# Designing a nanobody against a Selenomonas DUF7768 domain-containing protein

Target, the DUF7768 domain-containing protein (possibly a single domain of it): MNASFPIIYICSAYRNNPRVNIMRAREYCRFAVRRGCIPLAPHLLFPQFMSEEQDRELAIHMNFVLLRQCKELWAFGMEITEGMQMEIAKARSLCIPVRYYNTKCEEVVWG

Starting nanobody, numbered sequentially along the chain: QVQLQESGGGLVQAGGSLRLSCAASGNTSSISIMGWYRQAPGKEREFVAAISWRGSTDYADSVKGRFTISRDNAKNTVYLQMNSLKPEDTAVYYCASDDDKYWGQGTQVTVSS

Backbone model:
């Protein structure tokens, strides 16, 4: 049987302001839910028990494993951070479609 | 760009209440999150509270249950209701938006014994 809810990788900033970026990421996840999708946001999960200083390389690898299971990657924000660029590049190499949204969940077209 | 104007600071006795306001003007359509930070003399600026344009909130542990952040989207204004004030809440309070890109000038809150 086919799944009725596509899994969407939620790509957005984290490190430069974790408190605010967590608030934003939760709103991006709610947007995906309202679109009938299952949001997957590793930056809402892994920082609860993994450290940026000691576990960053492992967390990046785990994110890529999870990304392979997603139908699309949705990138949110006014700027594409270095970490987001890595995830977007990985999605493209996996032929996973990428969509871009601003911080108010309005779809935008970027180059 | 965006200008932020704080108001409502002042002197208050411990246990009292105060309400701060922050009005945003300019190109406010790009603002998704506004918040409050504070800085006491000799200390680093610290997070107090934030609210998203959809109403989601976050608070520092030191103010949870005492402070409430709210937003009037029609006025592009954010409020900080501060109850049960303590002397350690004494600081300059700053309004900030969008990853701390825009800052107000600050308003002094002084809580006396």
């Amino acid at each position: 049987m086919n799944a009725s809810f596509p899994i969407i990788y939620i790509c957005s900033a984290y490190r430069n302001n974790p408190r605010v970026n967590i608030m934003r990421a939760r709103e991006y996840c709610r947007f995906a839910v309202r679109r009938g999708c299952i949001p997957l946001a590793p930056h809402l999960l892994f920082p609860q028990f993994m450290s940026e200083e000691q576990d960053r390389e492992l967390a990046i690898h785990m994110n890529f494993v999870l990304l392979r299971q997603c139908k699309e990657l949705w990138a949110f924000g006014m700027e594409i951070t270095e970490g987001m660029q890595m995830e977007i590049a990985k999605a493209r190499s996996l032929c996973i479609p990428v969509r871009y949204y601003n911080t108010k969940c309005e779809e935008v077209v970027w180059g | 760009q965006v200008q932020l104007q704080e108001s409502g600071g002042g002197l208050v006795q411990a246990g009292g209440s105060l309400r701060l306001s922050c009005a945003a003007s300019g190109n406010t359509s790009s603002i998704s999150i506004m918040g409050w930070y504070r800085q006491a003399p000799g200390k680093e600026r610290e997070f107090v509270a934030a609210i998203s344009w959809r109403g989601s909130t976050d608070y520092a542990d030191s103010v949870k249950g005492r402070f409430t952040i709210s937003r009037d989207n029609a006025k592009n204004t954010v409020y900080l209701q501060m109850n049960s004030l303590k002397p350690e809440d004494t600081a300059v309070y700053y309004c900030a938006s969008d990853d701390d890109k825009y800052w107000g000038q600050g308003t002094q809150v002084t809580v006396s014994s």

All structures and binding changes described here come from computation, not measurement.

## S52R/W53D

In the binder's CDR2, S52 hydrogen-bonds to target E27 and W53 rests against target K104. How does S52R/W53D compare with the starting design, the first incumbent?

Result: Predicted binding is greatly reduced, and no reliable pose emerges. Although the new charges look complementary to the target's, arginine may be too bulky, or the tryptophan ring may be missed.

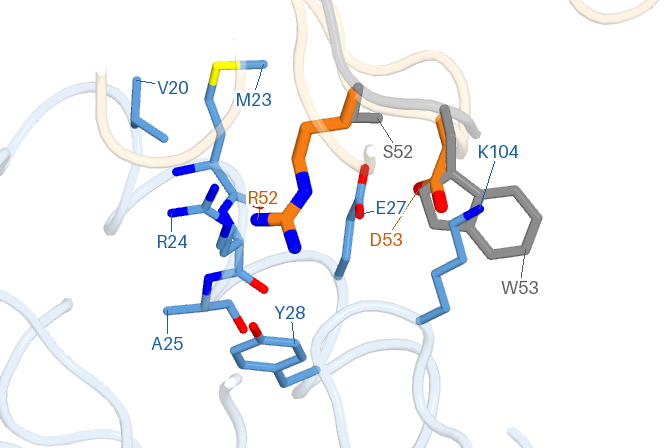
S52R/W53D overlaid on the earlier pose near target E27 and K104, with old side chains gray, new ones orange and target residues blue. Here and below, any dashes link polar atoms that lie close in one sampled model; the text follows the consensus of the predictions, so the two can differ.

## S30Q/S32D/R54K

In CDR1, S30 grazes target T103, while S32 contacts T103 and hydrogen-bonds to target R24. CDR2's R54 lies against target E27, near the positive R34. What does S30Q/S32D/R54K do?

Result: This mutant is predicted to be advantageous and becomes the incumbent. D32 forms a salt bridge with R24, Q30 brushes target M78 and T103, and K54 keeps the arginine's neighbors. The new charge pair is a plausible contributor, though the substitutions arrive together.

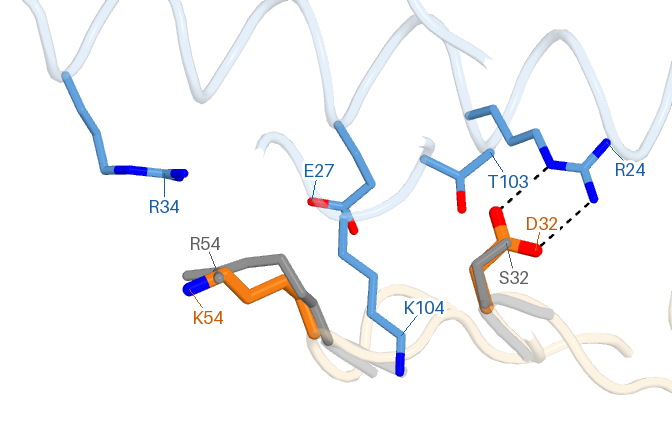
S32D and R54K with target R24, E27, R34, T103 and K104.

## Y59F

Binder Y59, in CDR2, has no lasting contact with the target. Does removing its hydroxyl through Y59F matter?

Result: Predicted binding is essentially unchanged, so the incumbent stays. F59 only skims target R19, suggesting that the hydroxyl contributes little.

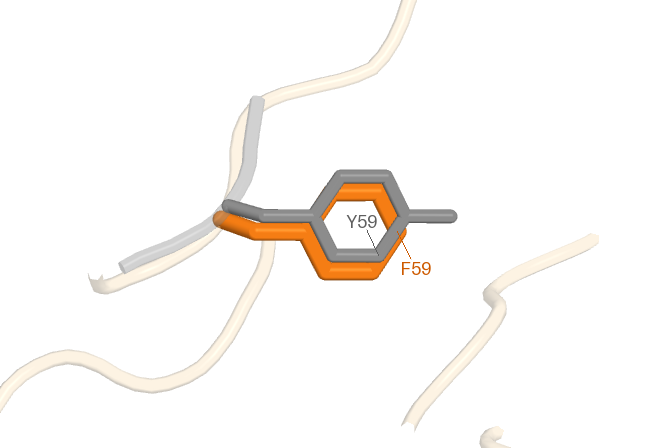
Y59F, with no target residue close enough to draw.

## I31R/S52W/D100T

The binder hydrogen-bonds to target K104 through the I31 backbone, to E27 through S52, and to N17 through CDR3's D100. How does I31R/S52W/D100T fare?

Result: It is predicted to be severely damaging, leaving the pose uncertain. Tryptophan might crowd the target helix, or arginine might be repelled by nearby positive charges.

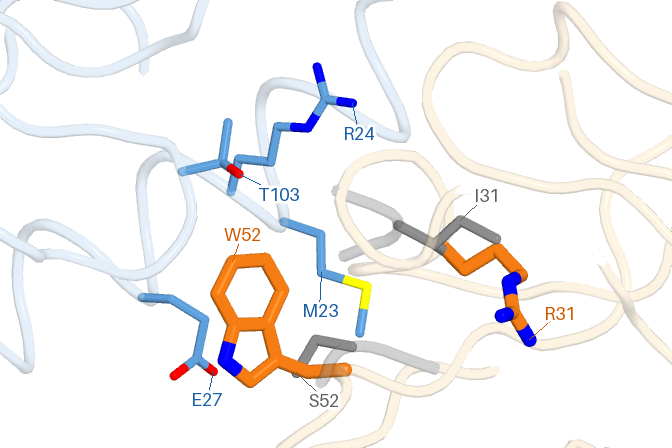
S52W and I31R with target M23, R24, E27 and T103.

## S29A/D100N

CDR1's S29 makes a backbone hydrogen bond to target K104, and binder D100 bonds to target N17. What follows from S29A/D100N?

Result: Predicted binding is improved, and the incumbent takes both substitutions. A29 preserves the backbone bond, which needs no hydroxyl, while N100 retains only slight contact with N17. These contacts do not explain the gain.

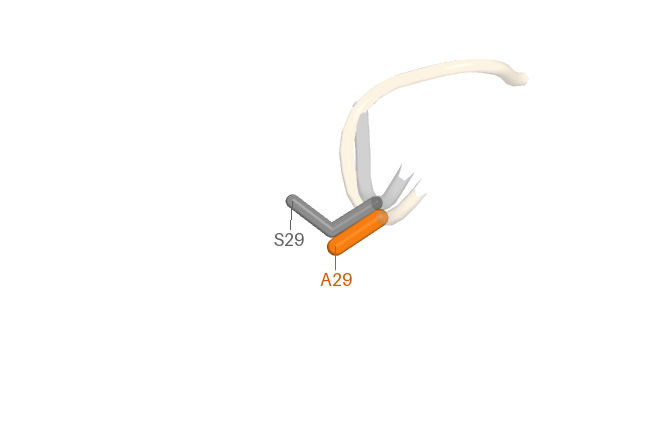
S29A, with no target residue within drawing range.

## D99A

CDR3's D99 forms a salt bridge with target R24. What happens when D99A removes the charge?

Result: The substitution is predicted to be deleterious and is dropped. A99 contacts target V20 and N17, hydrogen-bonding to the latter through its backbone, and binder W53 gains contact with target E27. These additions apparently cannot replace the salt bridge.

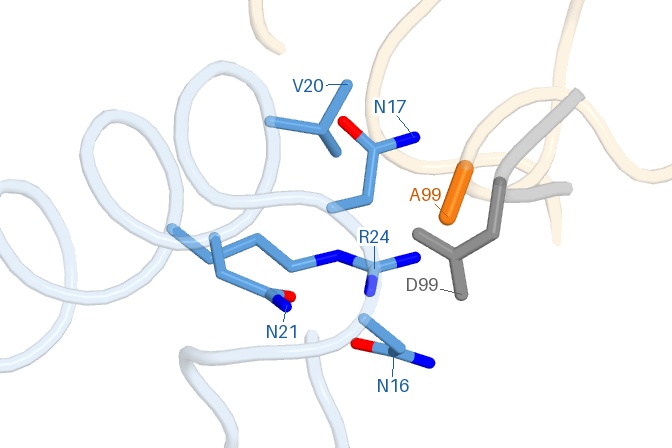
D99A with target N17, V20 and R24.

## A50V/D99E

CDR2's A50 sits against target M23, while binder D99 pairs with target R24. What is the effect of lengthening both through A50V/D99E?

Result: Predicted binding falls sharply, with no dependable pose. Valine may overfill the space beside M23, or glutamate may misplace an otherwise suitable charge.

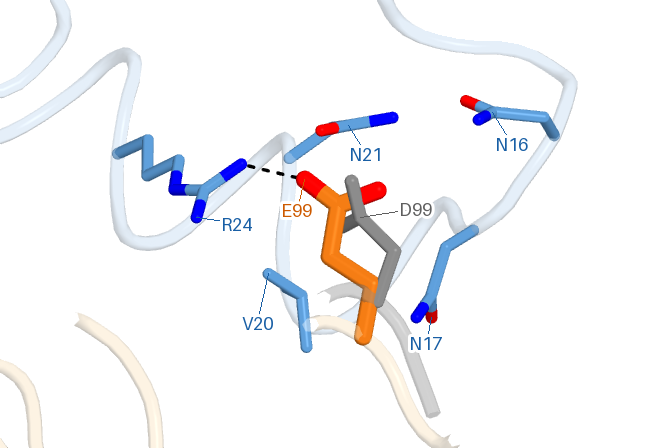
D99E with target N17, V20 and R24.

## S52L

Binder S52 both touches and hydrogen-bonds to target E27. How does the hydrophobic substitution S52L compare?

Result: S52L is predicted to be beneficial, giving a new incumbent. Leucine nestles against target M23 and E27, while hydrogen bonds to E27 from binder positions 52 and 56 disappear. Covering methionine and the carbon portion of glutamate probably outweighs those polar contacts.

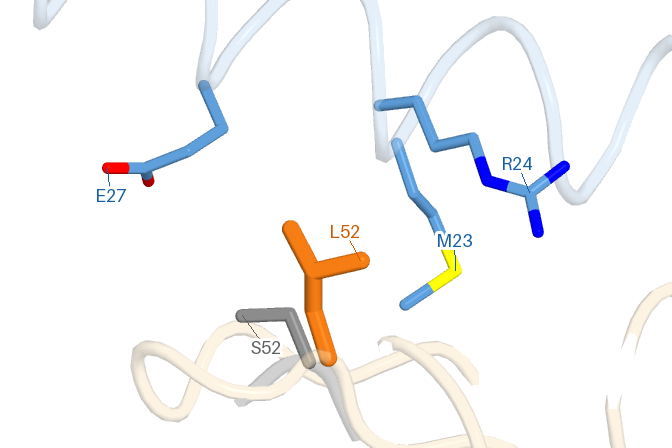
S52L with target M23, R24 and E27.

## I33Y/W53R/K54R

CDR1's I33 contacts target V20 and M23. Binder W53 leans on target K104 and hydrogen-bonds to the T103 backbone, while K54 lies against target E27. What comes of I33Y/W53R/K54R?

Result: Predicted binding is reduced, and the incumbent stands. Y33 loses M23, and R53 makes no stable contact. R54 bonds to the K104 backbone and binder S56 to E27, but binder A29 and I31 lose their bonds to K104. Poorer packing and a loosened CDR1 may both contribute.

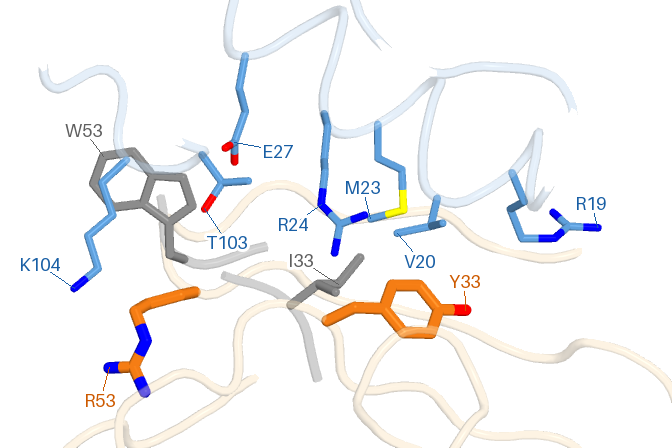
I33Y/W53R with target V20, M23, T103 and K104.

## D32S/D58T

Binder D32 pairs with target R24 and touches T103 and K104. CDR2's D58 pairs with target R19 and touches M23. How does D32S/D58T perform?

Result: The mutant is predicted to be highly deleterious and has no convincing pose. Neither neutral replacement can form a salt bridge, a likely cause, though their separate costs are unknown.

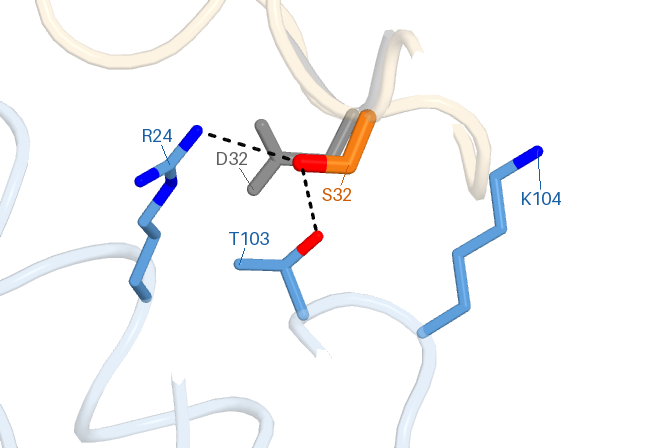
D32S with target R24, T103 and K104.

## I31K/W53Y/D99S

Binder I31 and W53 engage the target loop around K104, and D99 pairs with target R24. What does I31K/W53Y/D99S bring?

Result: A large loss of binding is predicted, and the pose is unresolved. Removing D99's charge probably hurts, as with D99A. The added lysine and smaller aromatic ring may compound the loss.

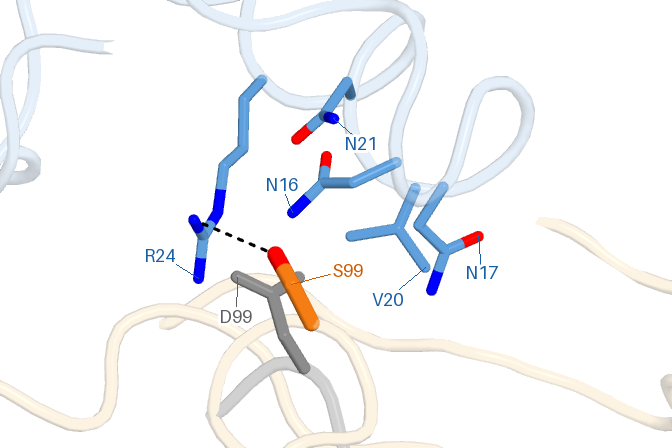
D99S with target N17, V20 and R24.

## I33G

Binder I33 covers target V20 and M23. What happens when I33G removes its side chain?

Result: This single substitution is predicted to be very damaging, with no trustworthy pose. Glycine probably leaves the hydrophobic patch uncovered and may make CDR1 more flexible.

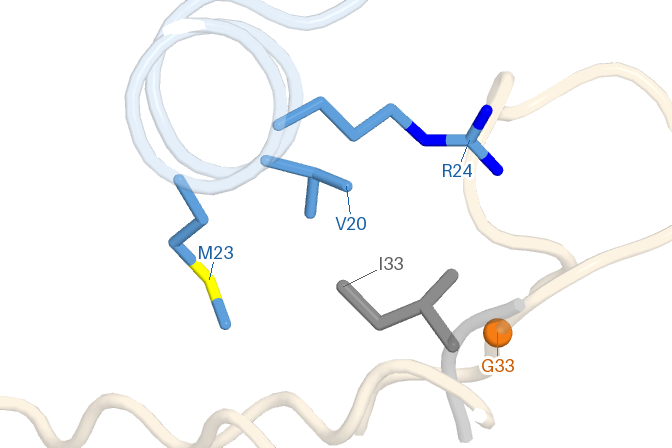
I33G with target V20, M23 and R24.

## L52W/D58Q

Binder L52 rests on target M23 and E27, while D58 contacts M23 and pairs with target R19. Where does L52W/D58Q lead?

Result: Predicted binding is far weaker, and no clear pose is found. Tryptophan may be oversized here, and glutamine lacks the charge that complements R19.

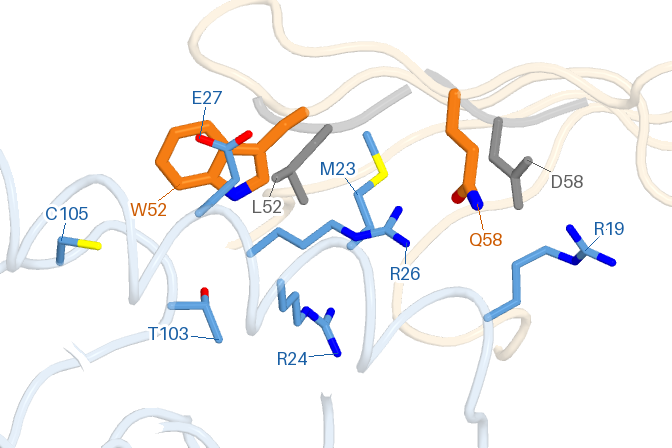
L52W/D58Q with target R19, M23 and E27.

## W53G/K54E

Binder W53 contacts target T103 and K104, while K54 sits between the negative E27 and positive R34 of the target. How does W53G/K54E fare?

Result: The pair is predicted to be strongly deleterious, without a credible pose. Glutamate could suit R34 but repel E27, and glycine gives up the whole tryptophan surface. Either substitution might account for the loss.

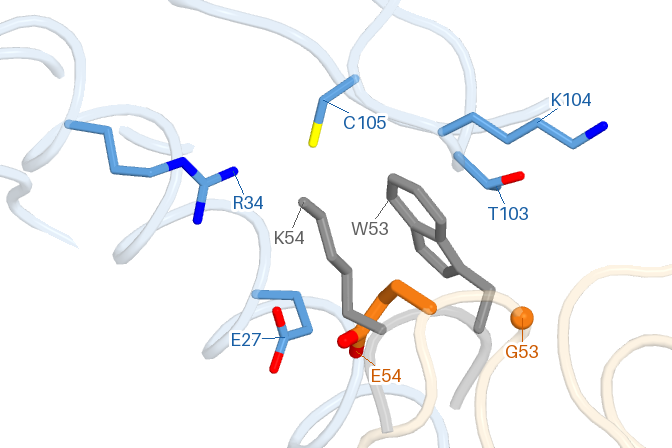
W53G/K54E with target E27, R34, T103 and K104.

## K54R

Binder K54 touches target E27, near R34. What does K54R, restoring the original arginine, do alone?

Result: Predicted binding is greatly reduced despite the conserved charge. R54 adds a hydrogen bond to the target K104 backbone, and binder S56 gains bonds to E27. However, binder I31 and D32 lose their contacts with K104, suggesting that arginine shifts the fit at CDR1's expense.

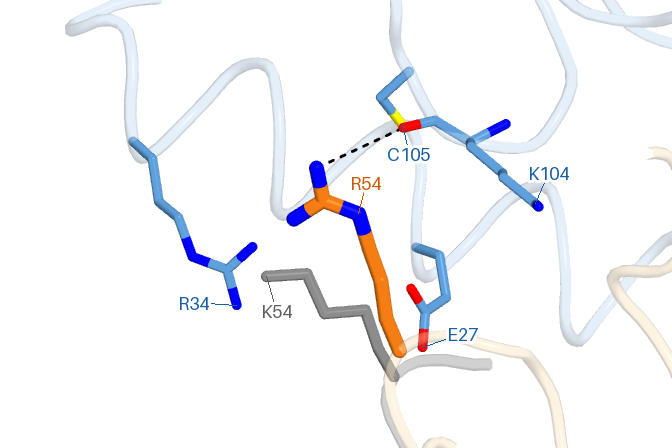
K54R with target E27, R34 and K104.

## Q30N/D58L

Binder Q30 lightly brushes target M78 and T103, and D58 forms a salt bridge with target R19 beside M23. What is the effect of Q30N/D58L?

Result: The mutant is predicted to be heavily damaging and is set aside. N30 settles against M78, and L58 still contacts R19 and M23. The missing salt bridge is the likeliest cause, though it is not tested alone.

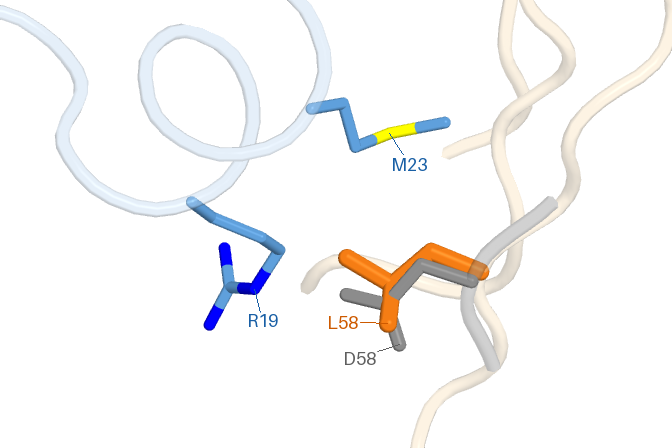
D58L with target R19 and M23.

## The final design

The best design carries S29A/S30Q/S32D/S52L/R54K/D100N. It is predicted to bind far better than the starting nanobody, with moderate confidence in the modelled interface.

Final sequence: QVQLQESGGGLVQAGGSLRLSCAASGNTAQIDIMGWYRQAPGKEREFVAAILWKGSTDYADSVKGRFTISRDNAKNTVYLQMNSLKPEDTAVYYCASDDNKYWGQGTQVTVSS

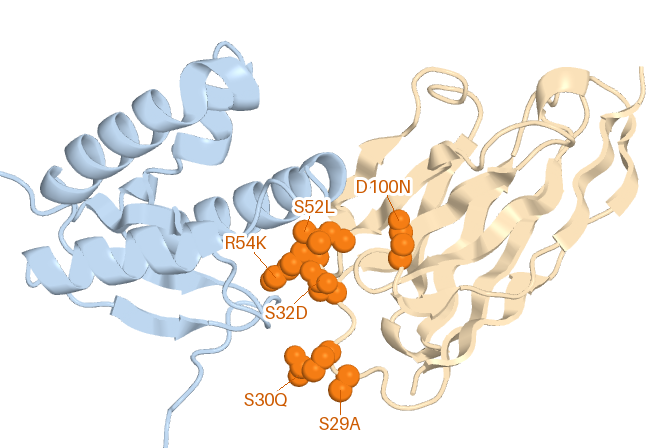
The final complex, with the target pale blue, the binder pale orange and side chains that differ from the start as orange spheres.

## What this target wants from a binder

The predictions favor a hydrophobic center bordered by acidic side chains. Binder I33, A50 and L52 cover target M23, with I33 also reaching V20 and L52 reaching E27. Aspartates at binder positions 32 and 99 pair with target R24, and another at 58 pairs with R19, which framework F47 also touches. Single substitutions directly support I33, L52 and D99; the case for A50, D32 and D58 rests on combined mutants.

At the target's T103–K104 loop, the predictions favor keeping the backbone bonds from binder positions 29 and 31 and, less certainly, the tryptophan at 53. Lysine suits neighboring position 54, while position 59 accepts tyrosine or phenylalanine.

They disfavor glycine at binder position 33, arginine at 54 and removing the interface's salt bridges. Arginine or tryptophan at 52 and positive residues at 31 also look risky, although these appear only alongside other substitutions.